Mutating a minibinder against a phycobilisome rod-core linker polypeptide

Target, the phycobilisome rod-core linker polypeptide from Eubacteriales: MGGIYPVPERILREKGALLFPEIEEGFSRYEHVVLERTEPEYRHMLEVMLQINGRTEAYCDFYYGRLSREEQRGFRQSLSEEQLTILMNIHVRKEEVYYPLTRPMIRFLSDITAREILFSTFYFTRFPCTVWGNYELRYPVFFKNKRTKFQYCDLL

Starting binder: MKKYMKIRVKELNPNALIFTSAAVEMPKSLKEEAKEVLKEEGVEVISKPNPFGLNAYLWSVDDSLRIQVNIAGLGQEEKIKEIAEKLLDIVEEA

A model of the two together, with the target as the first chain:
């Protein structure tokens, strides 16, 4: 059976993901940049980051499972048929919000984040960085250190 | 001195998934005072953006705190404006 299954937060930590509960910790602890990107530019950046890190070294969060039934219904009404198909392939659970990152997930999550419908954060672990979903197409990106930030310089 | 307030209403389809949001900026030093106003207004402070419900997402760049208040549902423009103005009163009184 195909599909996307949630991953425990512990696994992200073990892989070295930059996980922190508040954005202020990211700005205080890590190298960072705040990017302003259109949705196609944002999607492209995430796709290149996925390629750089590899399929087993990329994760995201997705909070659809935390929505009430009524909120989920409203959310689904905002989706295209293609997006609904991607959503139906995700084995959503209320308590587990992290998922492995795939190209279909990037296309879906970049669009809904840019439309400010629901926001996702992306976690890359080979060259650790975190891309924070945010309002007004202003995306904070956090890097483990300057050396790691340099791995992404063509994208920044 | 009133610096920044931006109110947006998003109607995302004909069946009306509707979000009203307000962005207010202030110095980072006023963060705790802002949280007190939000608590008094029944607004949950959250750590990541979420357009559902009644909440405020706070984030900073440099010395500037951005407060993104969100209210889901129809007809929330006056309520969100009231909350945003109370936050701006903090700045004007500082």

The structures and the effects of each mutation are computed predictions, not measurements.

1. Q: Does predicted binding survive the binder mutations Pro49Ile/Phe52Arg intact? A: No, it weakens greatly. In the starting binder, loop residue Pro49 rests against target Phe119 and Tyr135, and Phe52 against target Leu67, Glu71 and Leu118. The mutant cannot be placed reliably, so its contacts are unknown. Losing a rigid proline and putting charge on a partly greasy patch could both contribute. The start remains the running best.

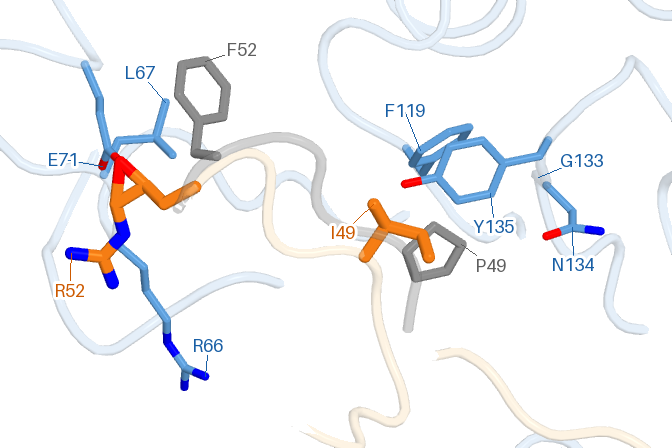
Pro49Ile/Phe52Arg near target Leu67, Glu71, Phe119 and Tyr135, with old side chains gray, new ones orange and target residues blue. These views use one predicted model apiece and draw its polar contacts as dashes; some don't hold up in repeat predictions, and the text doesn't count them.

2. Q: Is Tyr57Glu/Ser60Thr likely to hurt the interaction with the target? A: Yes, the prediction is far worse. The binder's strand residue Tyr57 hydrogen-bonds to target Trp132 and Asn134 and lies against Asn134 and Tyr135. Glu57 keeps the Asn134 bond and touches target Ile23, but has no ring to cover this surface. New hydrogen bonds from binder loop residue Thr60 to target Glu24 evidently do not compensate.

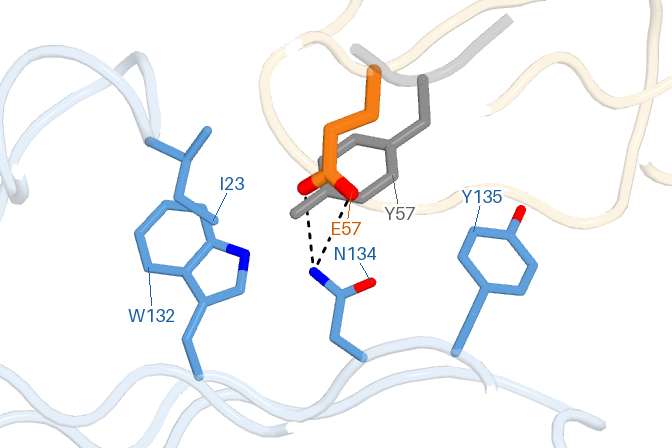
Tyr57Glu beside target Ile23, Trp132, Asn134 and Tyr135.

3. Q: What is the expected binding outcome of Lys48Gln/Asn50Val relative to the running best? A: Likely much impaired. Binder loop residue Lys48 forms a salt bridge with target Asp61, hydrogen-bonds to Thr121 and leans on Tyr63 and Trp132. Neutral Gln48 keeps only Tyr63. Binder Asn50 merely grazes the target and Val50 has no stable contact, so the lost charge is the likelier cause.

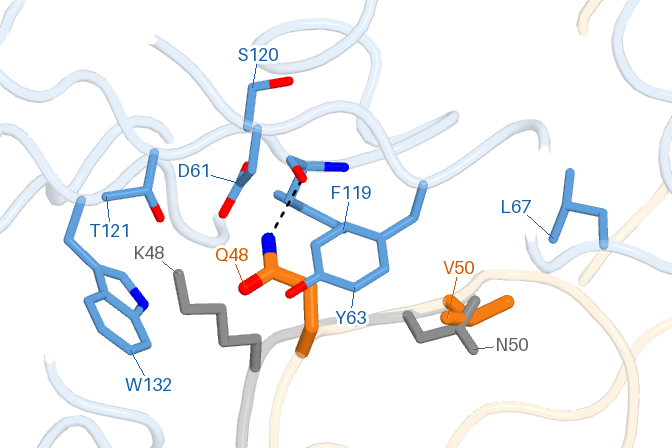
Lys48Gln/Asn50Val near target Asp61, Tyr63, Thr121 and Trp132.

4. Q: Does predicted binding survive Ser47Gly/Lys48Arg intact? A: Yes, and it improves. Binder Ser47 hydrogen-bonds to the backbone of target Pro21 and touches Glu22; Gly47 instead bonds backbone to backbone with target Ile23. Arg48 keeps the lysine's partners and adds hydrogen bonds to the backbone of target Phe20 and Pro21. Glycine may let the loop settle closer while arginine's broad tip reaches more acceptors, though their effects cannot be separated. Both carry forward in the new running best.

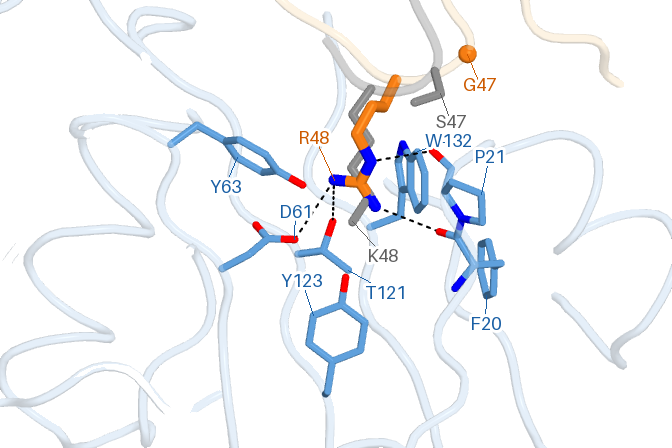
Ser47Gly/Lys48Arg among target Phe20, Pro21, Asp61, Tyr63 and Trp132.

5. Q: Would Val61Ala/Ser64Ile be expected to hurt the interaction? A: No, it should actually help. In a binder loop, Val61 touches target Val34, whereas the smaller Ala61 sits against target Phe27. Strand position 64 has no stable target contact as either residue. Binder Lys6 gains a salt bridge to target Glu136, while binder Arg66 loses its own and packs against target Arg138. These shifts do not clearly explain the gain. This mutant becomes the running best, keeping both mutations.

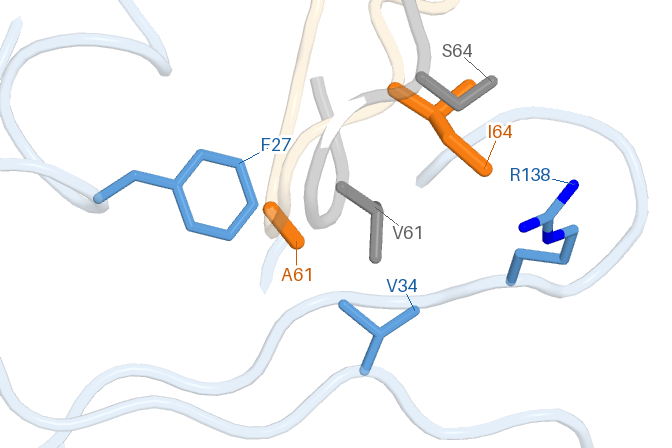
Val61Ala/Ser64Ile with target Phe27, Val34 and Arg138.

6. Q: How is Lys31Leu/Arg48Lys expected to bind relative to the running best? A: Likely less well. Binder Lys48 retains the salt bridge to target Asp61 but lacks arginine's hydrogen bonds to Tyr63 and the Phe20 and Pro21 backbone. Binder helix residue Lys31 only brushes target Glu24, and Leu31 makes no lasting contact. This suggests that position 48 benefits from arginine's extra hydrogen-bond donors as well as its charge.

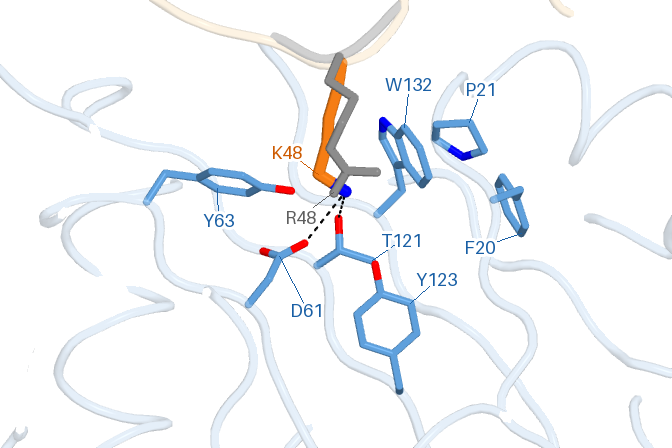
Arg48Lys among target Phe20, Pro21, Asp61 and Tyr63.

7. Q: Does modelled binding come through Phe52Met/Ala61Met intact? A: No, it weakens. Binder Met52 still meets target Leu67 and Glu71 but loses Leu118, perhaps because a flexible chain fills this patch less fully than a ring. Binder Met61 gives up alanine's contact with target Phe27 and only skims Arg138. Either loss could be responsible.

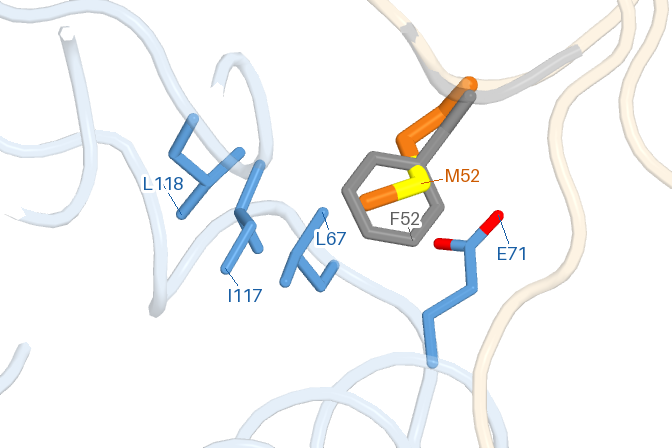
Phe52Met beside target Leu67, Glu71 and Leu118.

8. Q: Is Arg8Lys/Gly47Gln likely to harm the interaction? A: Yes, it is predicted to. On the binder's first strand, Lys8 keeps arginine's salt bridge to target Glu116 and adds one to Glu136. Binder Gln47 touches target Glu22 but loses the backbone bond to Ile23, and neighboring Arg48 loses its bond to target Pro21. A side chain at 47 may push the loop out of position.

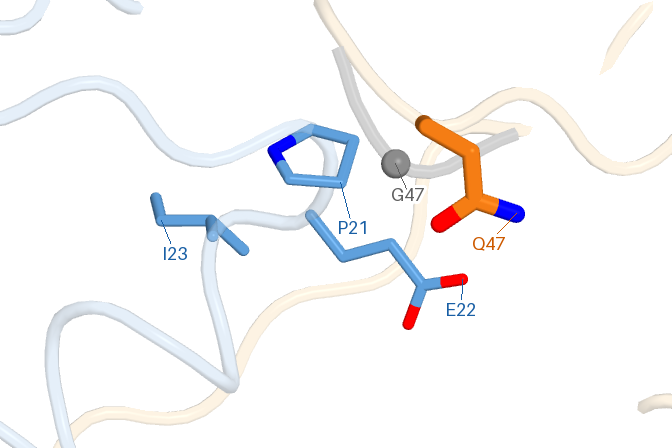
Gly47Gln beside target Pro21, Glu22 and Ile23.

9. Q: What binding outcome is expected for Pro51Leu/Phe52Leu against the running best? A: Likely impaired. Binder Leu51 covers target Ile117 and Phe119 just as proline does, though it restrains the loop less. Binder Leu52 keeps target Leu67 and Glu71 but, like methionine, misses Leu118. Being hydrophobic seems insufficient here; shape and stiffness may matter too.

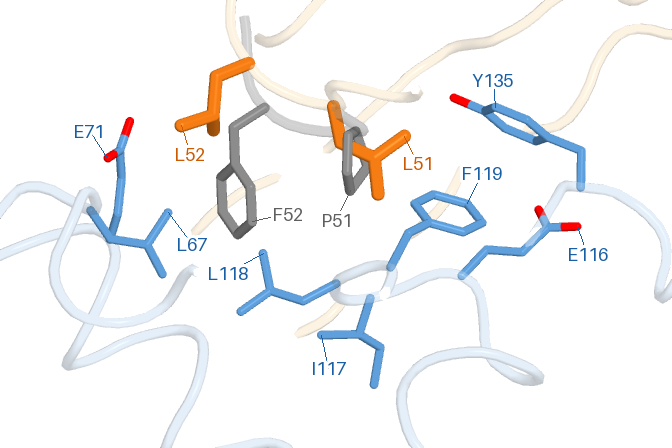
Pro51Leu/Phe52Leu against target Leu67, Glu71, Ile117, Leu118 and Phe119.

10. Q: Does predicted binding survive Pro49Arg/Trp59Leu intact? A: No, it weakens sharply. Binder Arg49 gains target Tyr63 and a bond to the Gly133 backbone but leaves Tyr135. Binder strand residue Trp59 spans target Ile23, Phe27, Val34 and Arg138, while Leu59 reaches only Phe27 and Pro140. The binder also loses the Gly47 backbone bond and Arg48's salt bridge, suggesting that the mutations disturb how the whole loop sits.

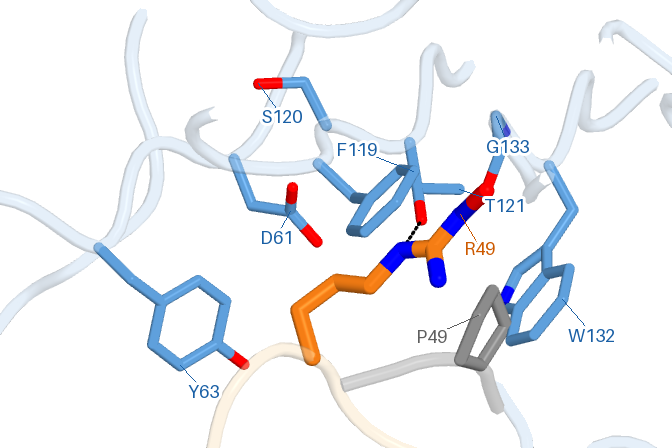
Pro49Arg near target Tyr63, Phe119, Trp132 and Gly133, with the old binder overlaid on the new pose.

11. Q: Should Phe19Met/Arg48Trp be expected to hurt the interaction? A: Yes, it likely hurts it severely. Binder strand position 19 hardly meets the target as either residue. Binder Trp48 touches only target Tyr63, losing arginine's salt bridge and hydrogen bonds, and Gly47's backbone bond goes too. Although the site has aromatic walls, a bulky neutral ring appears unable to satisfy its polar groups.

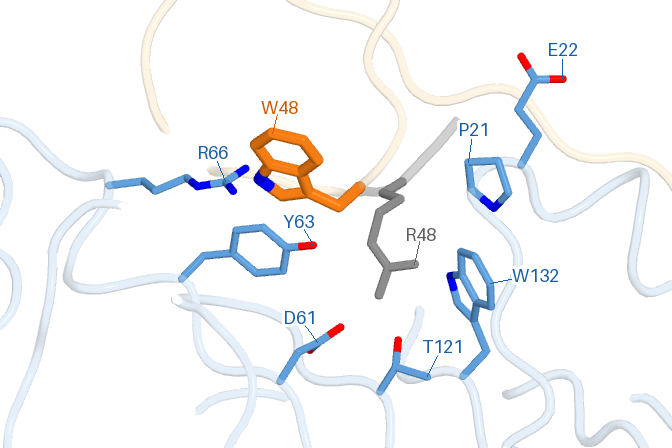
Arg48Trp near target Pro21, Asp61, Tyr63 and Trp132.

12. Q: How should Arg48Glu/Leu58Ile bind compared with the running best? A: Far less well, according to the prediction. Binder Glu48 loses arginine's network and only grazes target Tyr63; its negative charge is presumably repelled by target Asp61. Binder strand position 58 brushes target Ile23 both before and after, so the charge reversal is the more plausible cause.

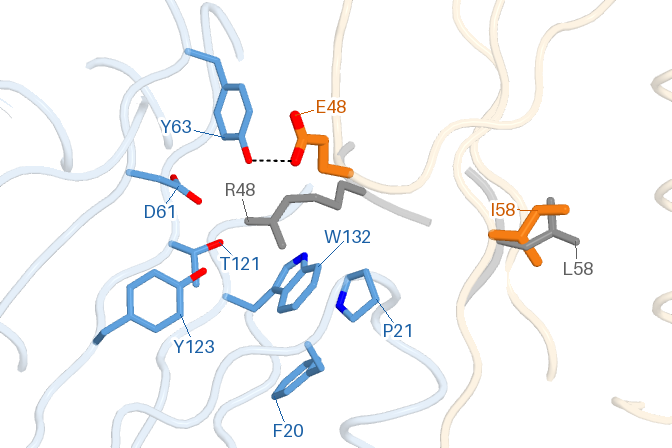
Arg48Glu/Leu58Ile near target Phe20, Pro21, Asp61 and Tyr63.

13. Q: Does computed binding survive Lys31Arg/Pro49His intact? A: No, it drops steeply. Binder Arg31 now rests on target Glu24. Binder His49 keeps target Phe119 and Trp132 and adds Tyr63, Ser120 and Gly133, but leaves Tyr135, and Gly47's backbone bond disappears. As with arginine at 49, new local contacts may come at the cost of the loop shape that proline supports.

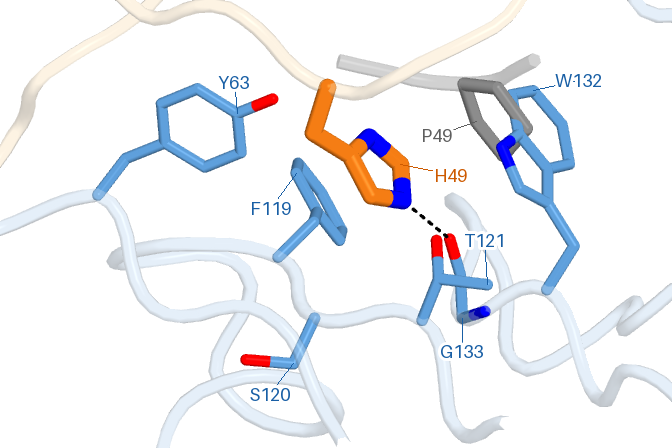
Pro49His near target Tyr63, Phe119, Trp132 and Gly133, with the old binder overlaid on the new pose.

14. Q: Is Lys10Gly/Ala61Leu likely to hurt the interaction? A: Yes, the mutant is predicted to be weaker. Binder Gly10 loses lysine's packing against target Glu116, and glycine may loosen the first strand. Binder Leu61 touches target Val34 instead of Phe27, as valine does in the starting binder. Larger residues at 61 may prevent a close approach to Phe27, but either mutation could explain the decline.

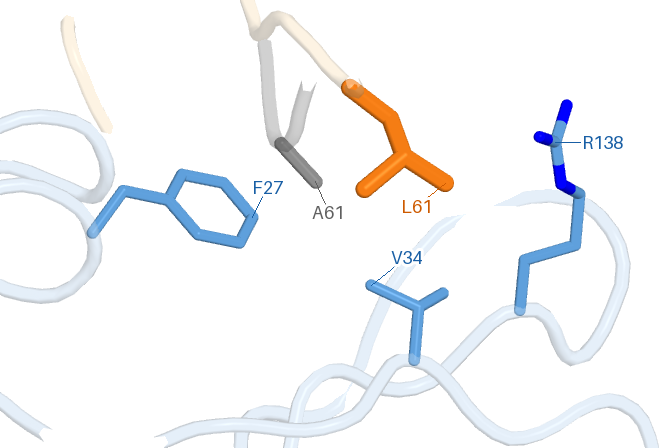
Ala61Leu beside target Phe27, Val34 and Arg138.

15. Q: What is the expected outcome of Arg48Asn/Phe52Leu relative to the running best? A: Binding is likely much impaired. Short, neutral Asn48 on the binder touches only target Trp132, with no bridge to Asp61. Binder Leu52 again misses target Leu118. The drop exceeds that of Pro51Leu/Phe52Leu, which points toward position 48 without isolating it.

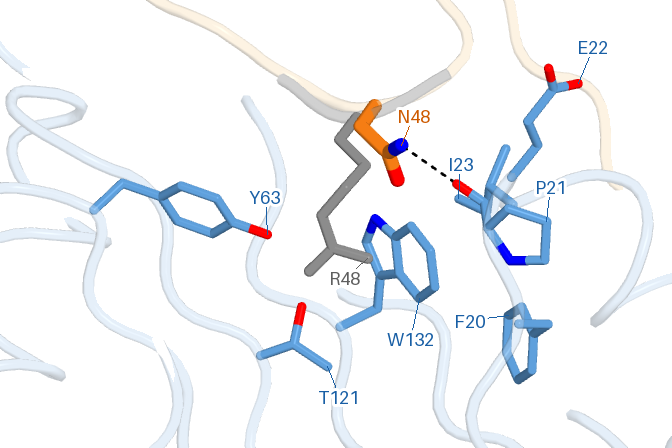
Arg48Asn near target Phe20, Pro21, Tyr63 and Trp132.

16. Q: Does predicted binding survive Gly47Ile/Pro51Val intact? A: No, it weakens. Binder Val51 preserves proline's contacts with target Ile117 and Phe119. Binder Ile47, like glutamine, trades the backbone bond with target Ile23 for contact with Glu22, and Arg48 again loses its bond to target Pro21. The repeated pattern suggests crowding at 47, although losing the proline may contribute.

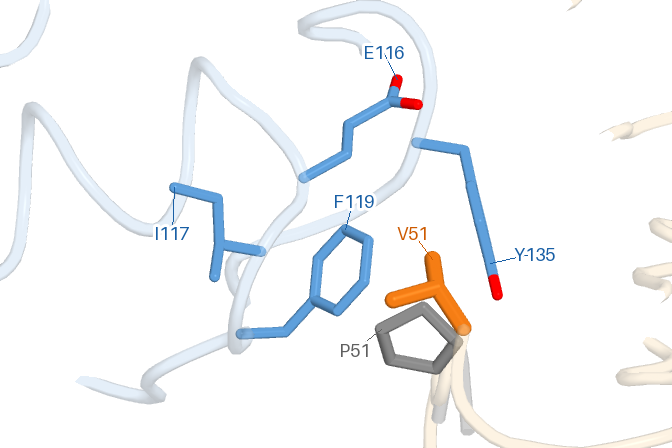
Pro51Val against target Ile117 and Phe119.

The best design overall is mutant 5, which carries Ser47Gly/Lys48Arg/Val61Ala/Ser64Ile. It is predicted to bind better than the start, with a confidently modelled interface.

Final binder: MKKYMKIRVKELNPNALIFTSAAVEMPKSLKEEAKEVLKEEGVEVIGRPNPFGLNAYLWSADDILRIQVNIAGLGQEEKIKEIAEKLLDIVEEA

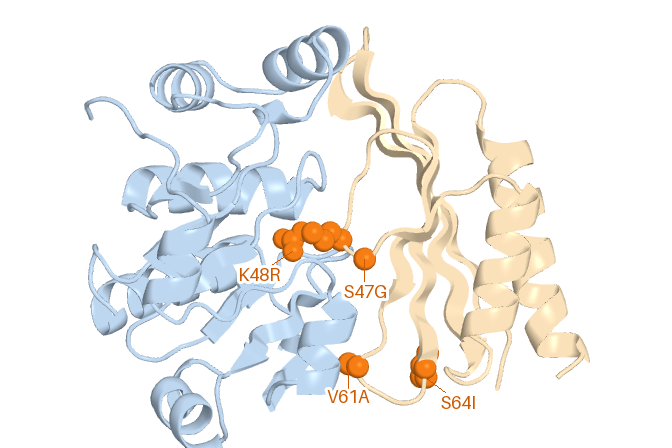
The final complex, with the target pale blue, the binder pale orange and side chains that differ from the start as orange spheres.

What does this target want from a binder? The predictions favor a long, positive side chain at binder position 48, preferably arginine, to pair with target Asp61 and hydrogen-bond to Tyr63, Thr121 and the Phe20 and Pro21 backbone. They favor glycine at 47 for the backbone bond to target Ile23, prolines at 49 and 51 against target Phe119, and phenylalanine at 52 to reach target Leu118.

On the binder's strands, the predictions favor keeping aromatic Tyr57 against target Asn134 and Tyr135, and broad Trp59 across target Ile23, Phe27 and Val34. Small Ala61 fits beside target Phe27, and basic residues on the binder's first strand complement target Glu116 and Glu136.

They disfavor neutral or acidic residues at binder position 48, bulk at 47 or 61, replacing either proline and removing the aromatic rings, even when new contacts appear. Because every mutant pairs two mutations, these preferences are inferences, firmest where several mutants agree, as at position 48.